Biochemist: The target is the Competence protein from Bacilli, and the sequence used here may be one domain of it: MNERTIGGMLMNKIEINEIDVMKNFHVYAIAPFYNEVYSSQILTYDYGKFSLSKDVYHLLDDICIYFGADLNGRLKSARRTLKIRKNPPIIISEEKAMVACQLPYVGHLEPLWVMDLNFDVEPVDKNHCYVVFRNKERFFIKLSLDKVWERRRLALALLSETKYVAGKPSFISL
The starting binder, a 66-residue minibinder, is: MEEMTDEEIEEEIRSLIEEIAKILRELNGGSKTSTVALEVEVTPEFIAFLKRQLEELKKKREERKQ

Modelled complex:
């Protein structure tokens, strides 16, 4: 008796650890989502949207801590590995090959963090595009198509560098 | 039983989600939880999906007991 049905949709308040969502469902992004109650959403192909009161930064930081290092540590590591200064991707879990690519989300102070890198990009103008996922959900991004592709390439490069541990590491750039 | 009312579909979905959440809490060893709002479609296809997810989680729980 506790939940309203809205247009054939079921909204249910549950007690769950958001880490378990990350581990067990097909999460494609974490997004800012602001109203009086919520500050973020975990977006999944399986279950839809999990809205949380925690903001994107703290949500992602808690997820990162669970997987072994905080968000700031991962950002610093990615900057050093990729030799870039701003808005790097991060590795959330090396074991699960879980990476997150940040994209500036129009109308929001925090970025969209994308986990499914197999998205489509639809250009809008020289500084804007839509990022479109398999389920047809789209997000308005304040970057050109080329810059979105570059951020995806950096995320894939970061993942590749992390997985290549058996070969000789580079010692040149300390 | 072959034809479910909308109310029966909703209750089945809610029951499956609650059971999935319970097993996830067991697998996570009693870690902190948050109250979250979950928005889902009310369809028989989603029931079938949840049942598959539940069976996968039950397998993980059994593997952990080994």
């Amino acid at each position: 008796m506790n939940e309203r049905t809205i247009g054939g949709m079921l909204m249910n308040k549950i007690e769950i650890n958001e880490i378990d969502v990350m581990k067990n469902f097909h999460v494609y992004a974490i997004a800012p989502f602001y109203n009086e109650v919520y500050s973020s959403q975990i977006l999944t192909y399986d279950y839809g949207k999990f809205s949380l009161s925690k903001d994107v930064y703290h949500l992602l930081d808690d997820i990162c801590i669970y997987f072994g290092a905080d968000l700031n540590g991962r950002l610093k590591s990615a900057r050093r590995t990729l030799k870039i200064r701003k808005n790097p991707p991060i590795i959330i879990s090396e074991e699960k090959a879980m990476v997150a690519c940040q994209l500036p989300y129009v109308g929001h102070l925090e970025p969209l963090w994308v986990m499914d890198l197999n998205f489509d990009v639809e250009p809008v103008d020289k500084n804007h595009c839509y990022v479109v996922f398999r389920n047809k959900e789209r997000f308005f991004i304040k970057l050109s198509l080329d810059k979105v592709w570059e951020r995806r390439r950096l995320a894939l490069a970061l993942l590749s560098e992390t997985k290549y541990v058996a070969g000789k590491p580079s010692f040149i750039s300390l | 039983m072959e034809e479910m009312t909308d109310e029966e579909i909703e209750e089945e979905i809610r029951s499956l989600i609650e059971e999935i959440a319970k097993i996830l809490r067991e697998l996570n060893g009693g870690s902190k939880t948050s109250t979250v709002a979950l928005e889902v479609e009310v369809t028989p296809e989603f029931i079938a999906f949840l049942k598959r997810q539940l069976e996968e989680l039950k397998k993980k729980r059994e593997e952990r007991k080994q």
Everything we discuss, structures and outcomes alike, is computed by models, and no experiment has tested any of it. Trial 1 makes two mutations in the binder's first strand, Thr35Glu and Val36Thr. Give a verdict on the pair: tighter, looser, or same binding?

Structural biologist: Looser, by prediction, so the starting design remains the working design. Neither it nor the variant has a pose reliable enough to read contacts from, so the structures don't explain the result. Thr35Glu adds a negative charge, while Val36Thr trades a greasy side chain for a partly polar one of similar size. Either could be responsible, and this trial can't separate them.

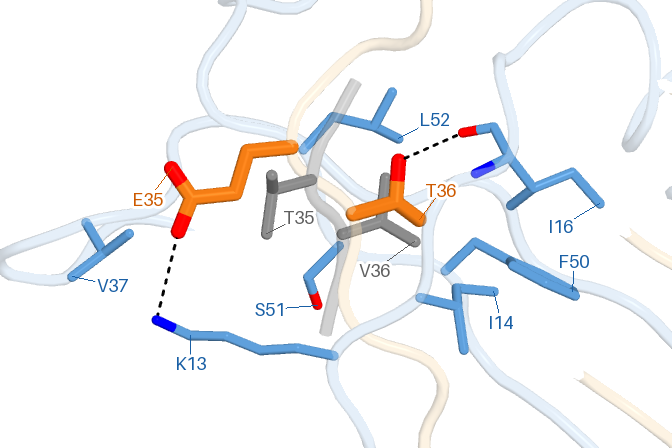
Close-up of Thr35Glu and Val36Thr, with the old side chains in gray, the new ones in orange and target residues including Lys13, Ile14, Ile16 and Leu52 in blue. The close-ups each come from a single predicted structure, whose polar contacts are dashed; only those that persist from model to model count as bonds in the text.

Biochemist: Trial 2 pairs Ile13Asn, in the binder's first helix, with Leu38Tyr, in its first strand. Does the binder attach to the target better than before with both in place?

Structural biologist: No, it is predicted to attach less well, and the working design is unchanged. Again there are no dependable contacts before or after. Asn13 is polar where Ile13 was greasy, and Tyr38 is larger than Leu38 and carries a hydroxyl. The loss of a greasy side chain at 13 may matter, but that is a guess, since the two mutations came together.

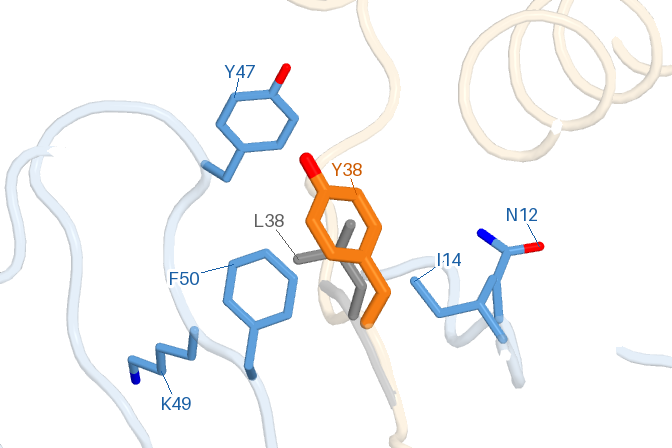
Close-up of Leu38Tyr, with target residues including Asn12, Ile14, Tyr47 and Phe50.

Biochemist: Trial 3 changes position 38 alone, with Leu38Thr. How would binding to the target shift if the binder took on this mutation?

Structural biologist: It would probably not shift; the prediction is about level, and the working design stays as it is. Threonine is smaller than leucine and partly polar, so some loss of greasy contact would have been a reasonable worry. With no trustworthy pose for either version, the contacts can't say why the swap looks neutral.

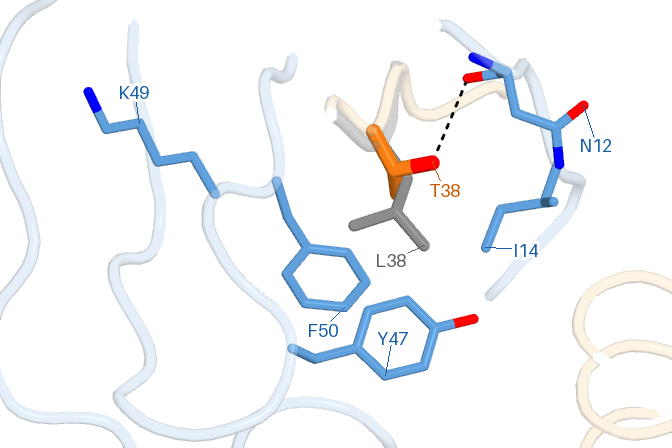
Close-up of Leu38Thr, with target residues including Asn12, Ile14, Tyr47 and Phe50.

Biochemist: Trial 4 returns to the first helix with Glu10Ser and Leu24Gln. What verdict would you give the pair for binding the target?

Structural biologist: Unfavourable; binding is predicted to go down, and neither mutation is kept. Glu10Ser removes a negative charge and shortens the side chain. Leu24Gln keeps a similar length but replaces a greasy end with a polar one. That second change could cost packing, though no contacts are available to confirm it, and the pair was never split.

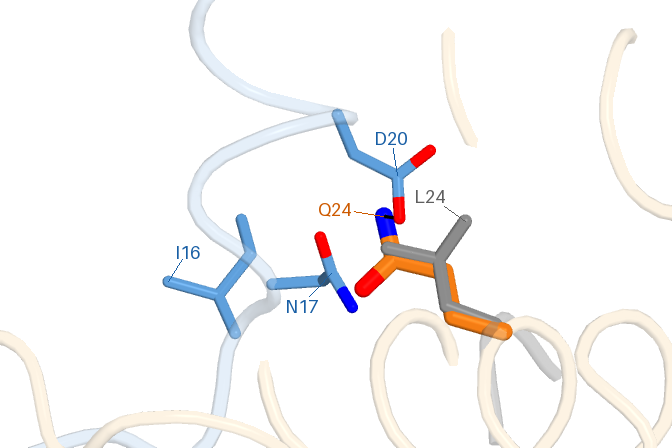
Close-up of Leu24Gln, with the old binder laid onto the new pose and the target's Ile16, Asn17 and Asp20 drawn.

Biochemist: Trial 5 is a single mutation in the binder's second helix, Phe46Tyr. Does it weaken binding?

Structural biologist: No, it is predicted to strengthen it, so Phe46Tyr enters the working design. There is no reliable "before" picture, but now there is an "after": the Tyr46 side chain hydrogen-bonds to the backbone of the target's Tyr47 and packs against that residue too. A likely reason is that tyrosine keeps phenylalanine's aromatic ring and adds a hydroxyl that can take part in a hydrogen bond.

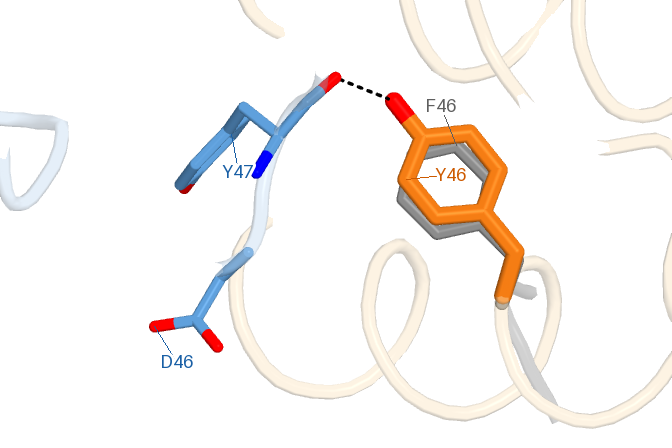
Close-up of Phe46Tyr, with the target's Asp46 and Tyr47.

Biochemist: Trial 6 builds on that design with Thr33Ser, in the loop before the first strand, and Phe49Arg, in the second helix. Does the pair reduce the binder's affinity for the target?

Structural biologist: Yes, the models expect it to, and the working design stands. In that design, Thr33 hydrogen-bonds to the target's Glu15 and packs on Glu15 and Ile16, while Phe49 lies against Asp46 and Tyr47. The variant has no dependable pose, so the fate of those contacts is unknown. Serine keeps the hydroxyl, whereas arginine gives up an aromatic ring, so Phe49Arg may be the costlier half. That remains an inference from a joint trial.

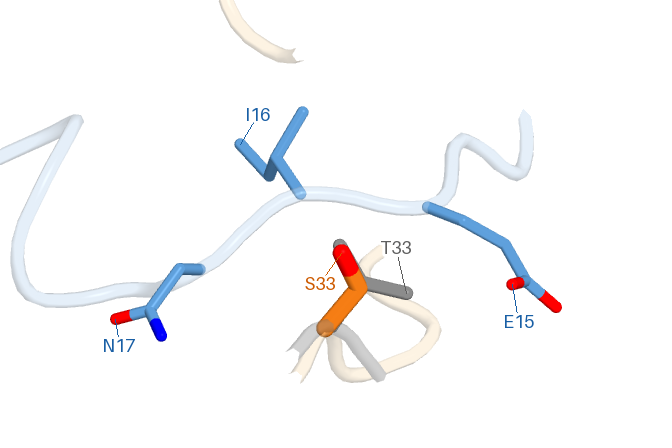
Close-up of Thr33Ser, with the target's Glu15, Ile16 and Asn17.

Biochemist: Trial 7 combines Glu18Ile, in the first helix, with Glu41Lys, in the loop after the first strand. Tighter, looser, or same?

Structural biologist: Much looser, by prediction; neither is carried forward. Beforehand, Glu18 makes no steady contact with the target, and Glu41 packs on the target's Met9. Afterwards the pose is too uncertain to read. Both mutations remove a negative charge, and Glu41Lys puts a positive one in its place, but the contacts don't explain so large a drop or show which change drives it.

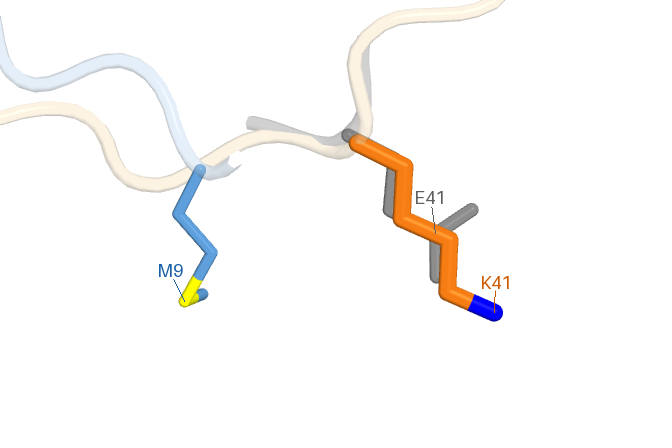
Close-up of Glu41Lys, with the target's Met9.

Biochemist: Trial 8 is Ser34Tyr, at the beginning of the first strand. Would the binder attach better with it?

Structural biologist: No, far less well according to the prediction, so Ser34 stays. Its backbone pairs with the backbone of the target's Ile16, which places a small side chain right beside the target. The variant yields no reliable pose. Tyrosine is much bulkier than serine, and it may simply not fit where the two chains run so close.

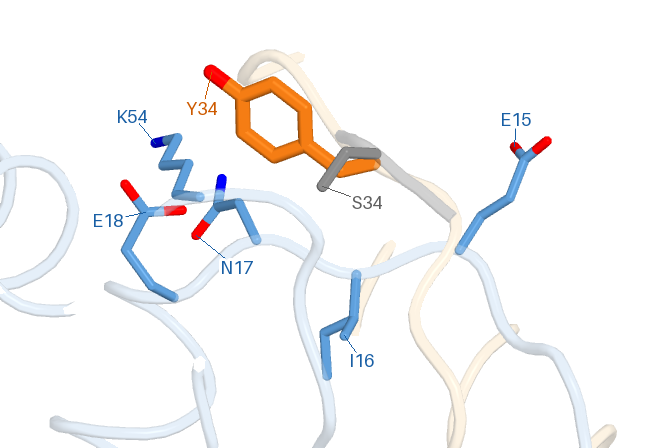
Close-up of Ser34Tyr, with target residues including Glu15, Ile16, Asn17 and Glu18.

Biochemist: Trial 9 is Glu39Lys, further along the same strand. How would binding shift?

Structural biologist: It would likely weaken, and the working design is kept. Glu39 packs on the target's Met9 and Met11, and its backbone hydrogen-bonds with that of the target's Lys49. No trustworthy contacts survive to be read in the variant. The probable trouble is charge: a negative side chain near Lys49 becomes a positive one.

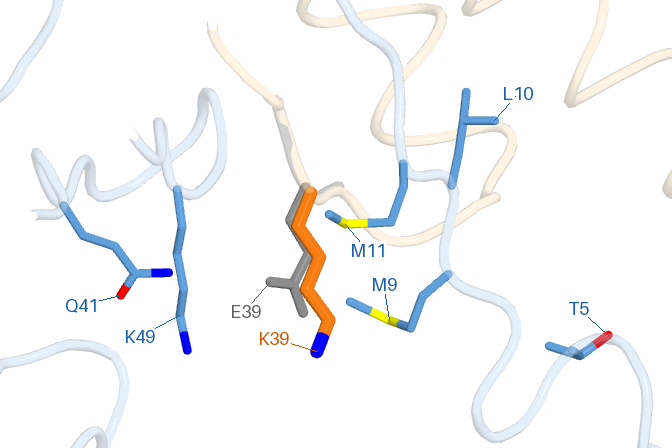
Close-up of Glu39Lys, with target residues including Met9, Met11, Gln41 and Lys49.

Biochemist: Trial 10 joins Glu10Lys, in the first helix, with Val40Ile, near the end of the first strand. What is your verdict for binding?

Structural biologist: Neutral; predicted binding is flat, and the working design keeps Glu10 and Val40. Glu10 only grazes the target's Arg4 and Leu10, and Lys10 grazes Leu10 alone. Val40 pairs backbone to backbone with Leu10 and packs on it; Ile40 keeps both contacts and also reaches Tyr47 and Gly48. Elsewhere, the binder's Arg14 loses its packing on Leu10 and Leu38 its packing on Gly48. The gains and losses may roughly cancel.

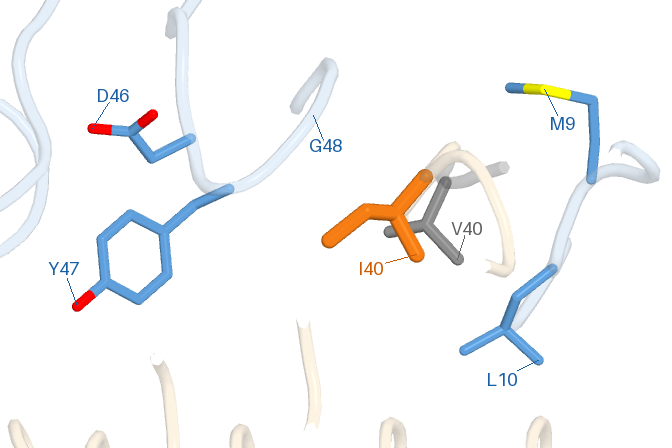
Close-up of Val40Ile, with target residues including Met9, Leu10, Tyr47 and Gly48.

Biochemist: Trial 11 revisits position 38 in the strand, this time with Leu38Phe. Does that weaken binding?

Structural biologist: Yes, and by a large margin in the prediction, so Leu38 remains. Its backbone pairs with that of the target's Asn12, and its side chain packs on Ile14, Gly48 and Phe50. With phenylalanine the pose is no longer dependable. Greasiness is retained, so size is the likelier problem: the larger ring may be too much for the space leucine fills.

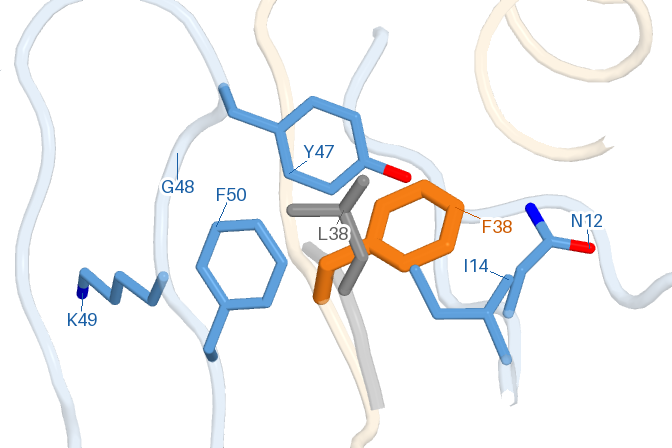
Close-up of Leu38Phe, with target residues including Asn12, Ile14, Gly48 and Phe50.

Biochemist: Trial 12 pairs Asn28Tyr, at the end of the first helix, with Tyr46His, in the second. Does the pair reduce affinity for the target?

Structural biologist: No, it is predicted to leave it about as it is, and neither mutation is adopted. Asn28 hydrogen-bonds to the target's Asp20 and packs on it. Tyr28 spreads over Ile16, Asp20, Asn24 and Phe25, and its backbone pairs with that of Asn17. Meanwhile His46 has no steady contact, so Tyr46's hydrogen bond and packing at the target's Tyr47 are gone. The broader contact at 28 may be making up for the loss at 46.

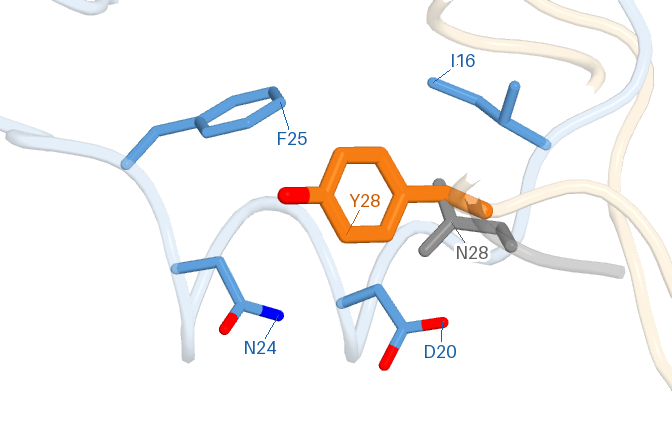
Close-up of Asn28Tyr, with the old binder laid onto the new pose and the target's Ile16, Asp20, Asn24 and Phe25 drawn.

Biochemist: Trial 13 puts Glu7Gln, in the first helix, together with Glu39Pro, in the strand. Tighter, looser, or same?

Structural biologist: Looser, and by a wide margin in the models; the working design is untouched. Glu7 has no steady contact to lose. Glu39 packs on the target's Met9 and Met11 and pairs through its backbone with Lys49. The variant's own pose can't be trusted, but proline generally suits a paired strand badly, which makes Glu39Pro the likelier culprit. The trial itself doesn't separate the two.

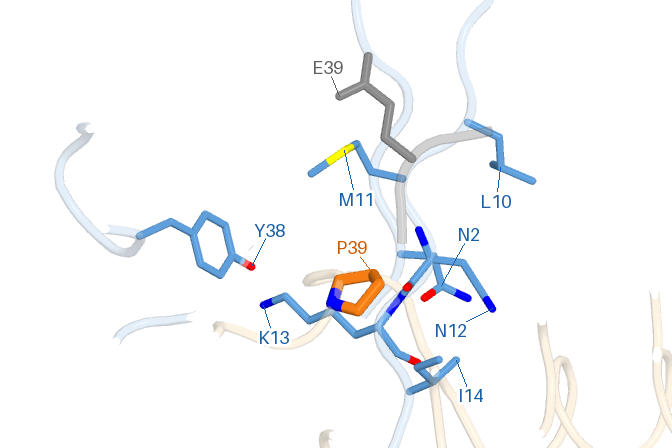
Close-up of Glu39Pro, with the variant laid onto the earlier design's pose and target residues including Leu10, Met11, Asn12 and Tyr38 drawn.

Biochemist: Trial 14 has Glu18Gln, in the first helix, and Val42Pro, in the loop after the first strand. Does the binder attach better than before?

Structural biologist: Yes, far better by prediction, and both mutations join the working design. Glu18 had no steady contact, whereas the Gln18 side chain hydrogen-bonds to the backbone of the target's Glu15. Val42 packed on Gly8, Met9 and Leu10; Pro42 touches only Met9. The binder's Ile20 also gains packing on Phe25, and Ala21 on Ile16. Losing the negative charge near Glu15 may help, but the credit can't be divided between the two mutations.

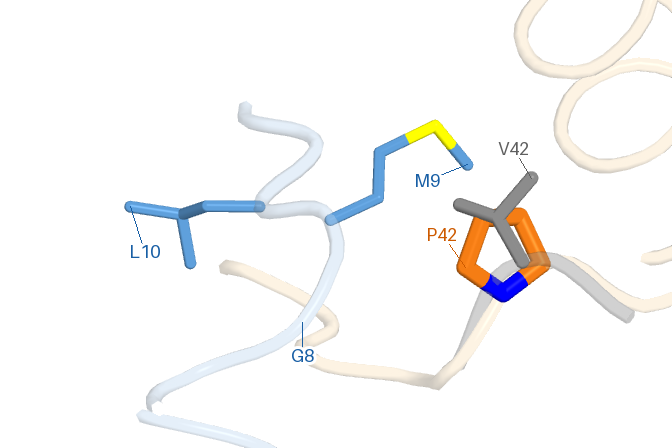
Close-up of Val42Pro, with the target's Gly8, Met9 and Leu10.

Biochemist: Trial 15 starts from that design and adds Ala37Glu, in the first strand, and Gln53Leu, in the second helix. How would binding shift?

Structural biologist: It would likely weaken, so neither is retained. Ala37 packs on the target's Leu10 and Tyr38. Glu37 packs on Met11 and Tyr38, adds a hydrogen bond to Tyr38, and keeps the backbone pairing with Ser51. Gln53 hydrogen-bonds to Tyr47; Leu53 gives that up and packs on Phe25. Gln18 also loses its hydrogen bond to Glu15's backbone. The local trades look fairly even, so the contacts don't clearly account for the drop.

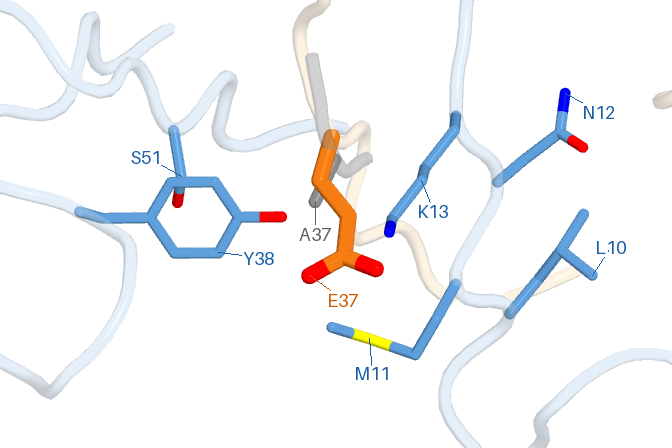
Close-up of Ala37Glu, with target residues including Leu10, Met11, Tyr38 and Ser51.

Biochemist: Trial 16 keeps Gln53Leu but pairs it with Thr33Gly, in the loop before the strand. What verdict for binding?

Structural biologist: Unfavourable; binding is predicted to fall a long way, and the working design holds. Thr33's hydrogen bond to the target's Glu15 and its packing on Glu15 and Ile16 give way to a faint touch on Ile16 and Asn17. Leu53 again swaps the Tyr47 hydrogen bond for packing on Phe25, and Gln18 again loses its bond to Glu15's backbone. Glycine has no side chain to replace what threonine did, which probably contributes, though Gln53Leu may share the blame.

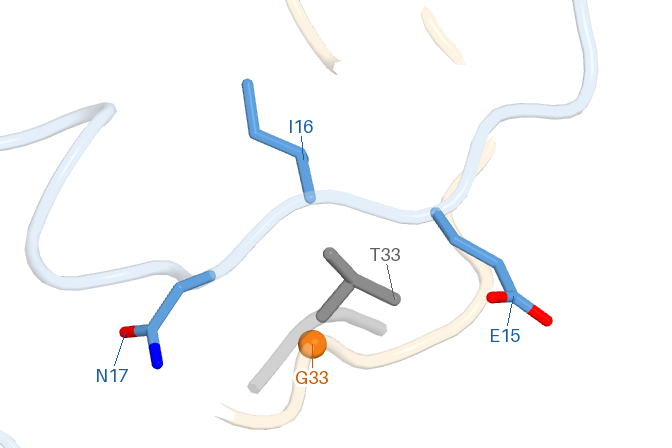
Close-up of Thr33Gly, with the target's Glu15, Ile16 and Asn17.

Biochemist: Trial 17 tests position 33 by itself, with Thr33Phe. Does it weaken binding?

Structural biologist: Yes, heavily, according to the prediction, and Thr33 stays. Phe33 packs on the target's Ile16 and Asn17, but the hydrogen bond to Glu15 disappears, and nearby Thr35 loses its packing on Lys13. Phenylalanine has no polar group with which to replace threonine's hydrogen bond, a plausible reason why its added bulk doesn't pay.

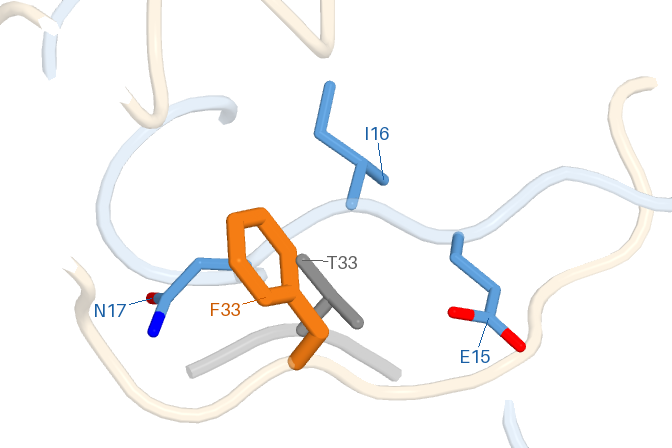
Close-up of Thr33Phe, with the target's Glu15, Ile16 and Asn17.

Biochemist: Trial 18 is Gln18Pro, within the first helix. Does it reduce the binder's affinity?

Structural biologist: Yes, the predicted reduction is large, so Gln18 is kept. Its hydrogen bond to the backbone of the target's Glu15 vanishes, and Pro18 makes no steady contact. Ile20 also loses its packing on Phe25, while Leu38 gains contact with Ile14 and Glu41 with Met9. Proline tends to disrupt a helix, so the damage may go beyond one lost hydrogen bond.

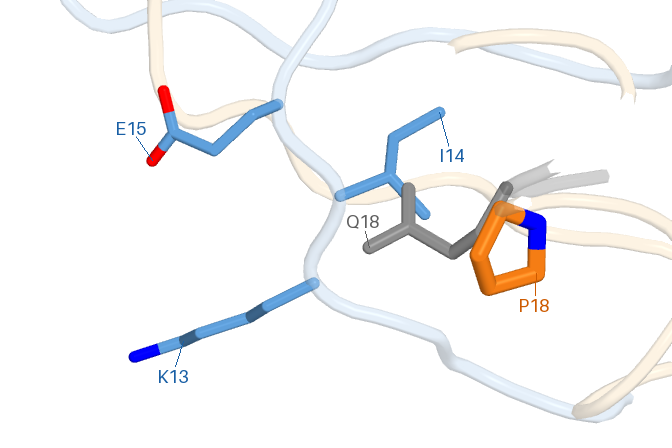
Close-up of Gln18Pro, with the target's Lys13, Ile14 and Glu15.

Biochemist: Trial 19 takes Thr35Glu, in the first strand, on its own. Tighter, looser, or same?

Structural biologist: Looser, by prediction, and the working design is unchanged. Thr35 packs on the target's Lys13 and hydrogen-bonds to Glu15. Glu35 still packs on Lys13, but it sets a negative charge close to Glu15, where the hydrogen bond had been. Repulsion between the like charges is the probable cause, and it seems to outweigh the packing that Ile17 gains on Tyr47.

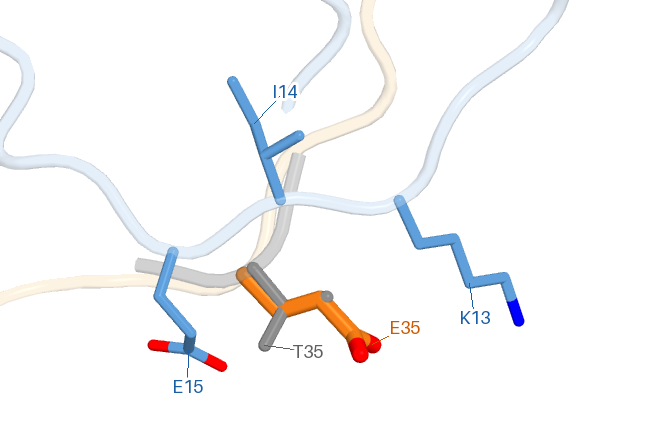
Close-up of Thr35Glu, with the target's Lys13, Ile14 and Glu15.

Biochemist: That completes the trials. Which design comes out best overall?

Structural biologist: The one reached in trial 14, carrying Phe46Tyr, Glu18Gln and Val42Pro. It is predicted to bind far better than the start, and its modelled interface is confident. Its sequence is: MEEMTDEEIEEEIRSLIQEIAKILRELNGGSKTSTVALEVEPTPEYIAFLKRQLEELKKKREERKQ

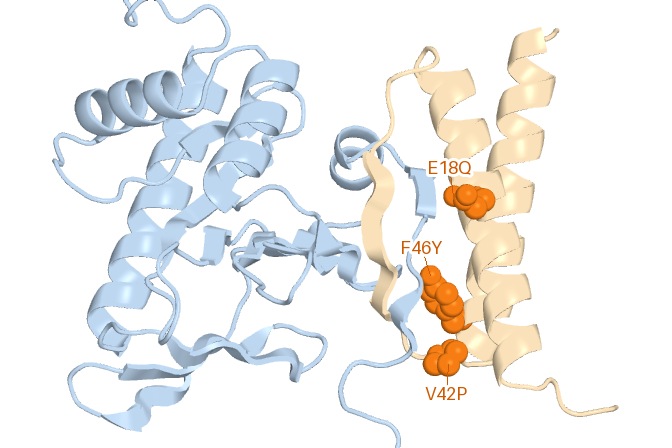
The whole final complex, with the target in pale blue, the binder in pale orange and the side chains that differ from the start as orange spheres.

Biochemist: What, then, does this target want from a binder?

Structural biologist: Above all, the predictions favor a well-paired strand. Binder residues 34 to 40 run along the target's strands, with backbone hydrogen bonds to residues such as Met9, Met11, Lys13, Ile16, Lys49 and Ser51. Side chains there need to suit close quarters. Position 34 favors small serine over tyrosine. Position 38 favors leucine over phenylalanine, while threonine looked neutral in the starting design. Position 39 favors glutamate, near Lys49, over lysine; proline there also did badly, though alongside another mutation.

Near the target's Glu15, the need is for neutral, polar side chains. Thr33 and Thr35 both hydrogen-bond to it, and the models disfavor phenylalanine at 33 and glutamate at 35. Gln18 bonds to its backbone, and proline is a poor substitute there.

The first helix offers a greasy face: Ile13 on Met11, Ile20 on Phe25, Ala21 on Ile16, and Leu24 on Asp20, Asn24 and Phe25. Polar replacements at 13 and 24 came only in losing pairs, so keeping those positions greasy is sensible but not proven.

In the second helix, Tyr46, Phe49, Leu50 and Gln53 gather around the target's Tyr47. Tyrosine at 46 is favored over phenylalanine, while histidine was tested only with Asn28Tyr, which may have masked a cost. Pro42 belongs to the best design, but its share of that gain is unknown. So the predictions favor preserving the strand pairing, keeping negative charge away from Glu15 and positive charge away from Lys49, and avoiding bulk where the chains run close.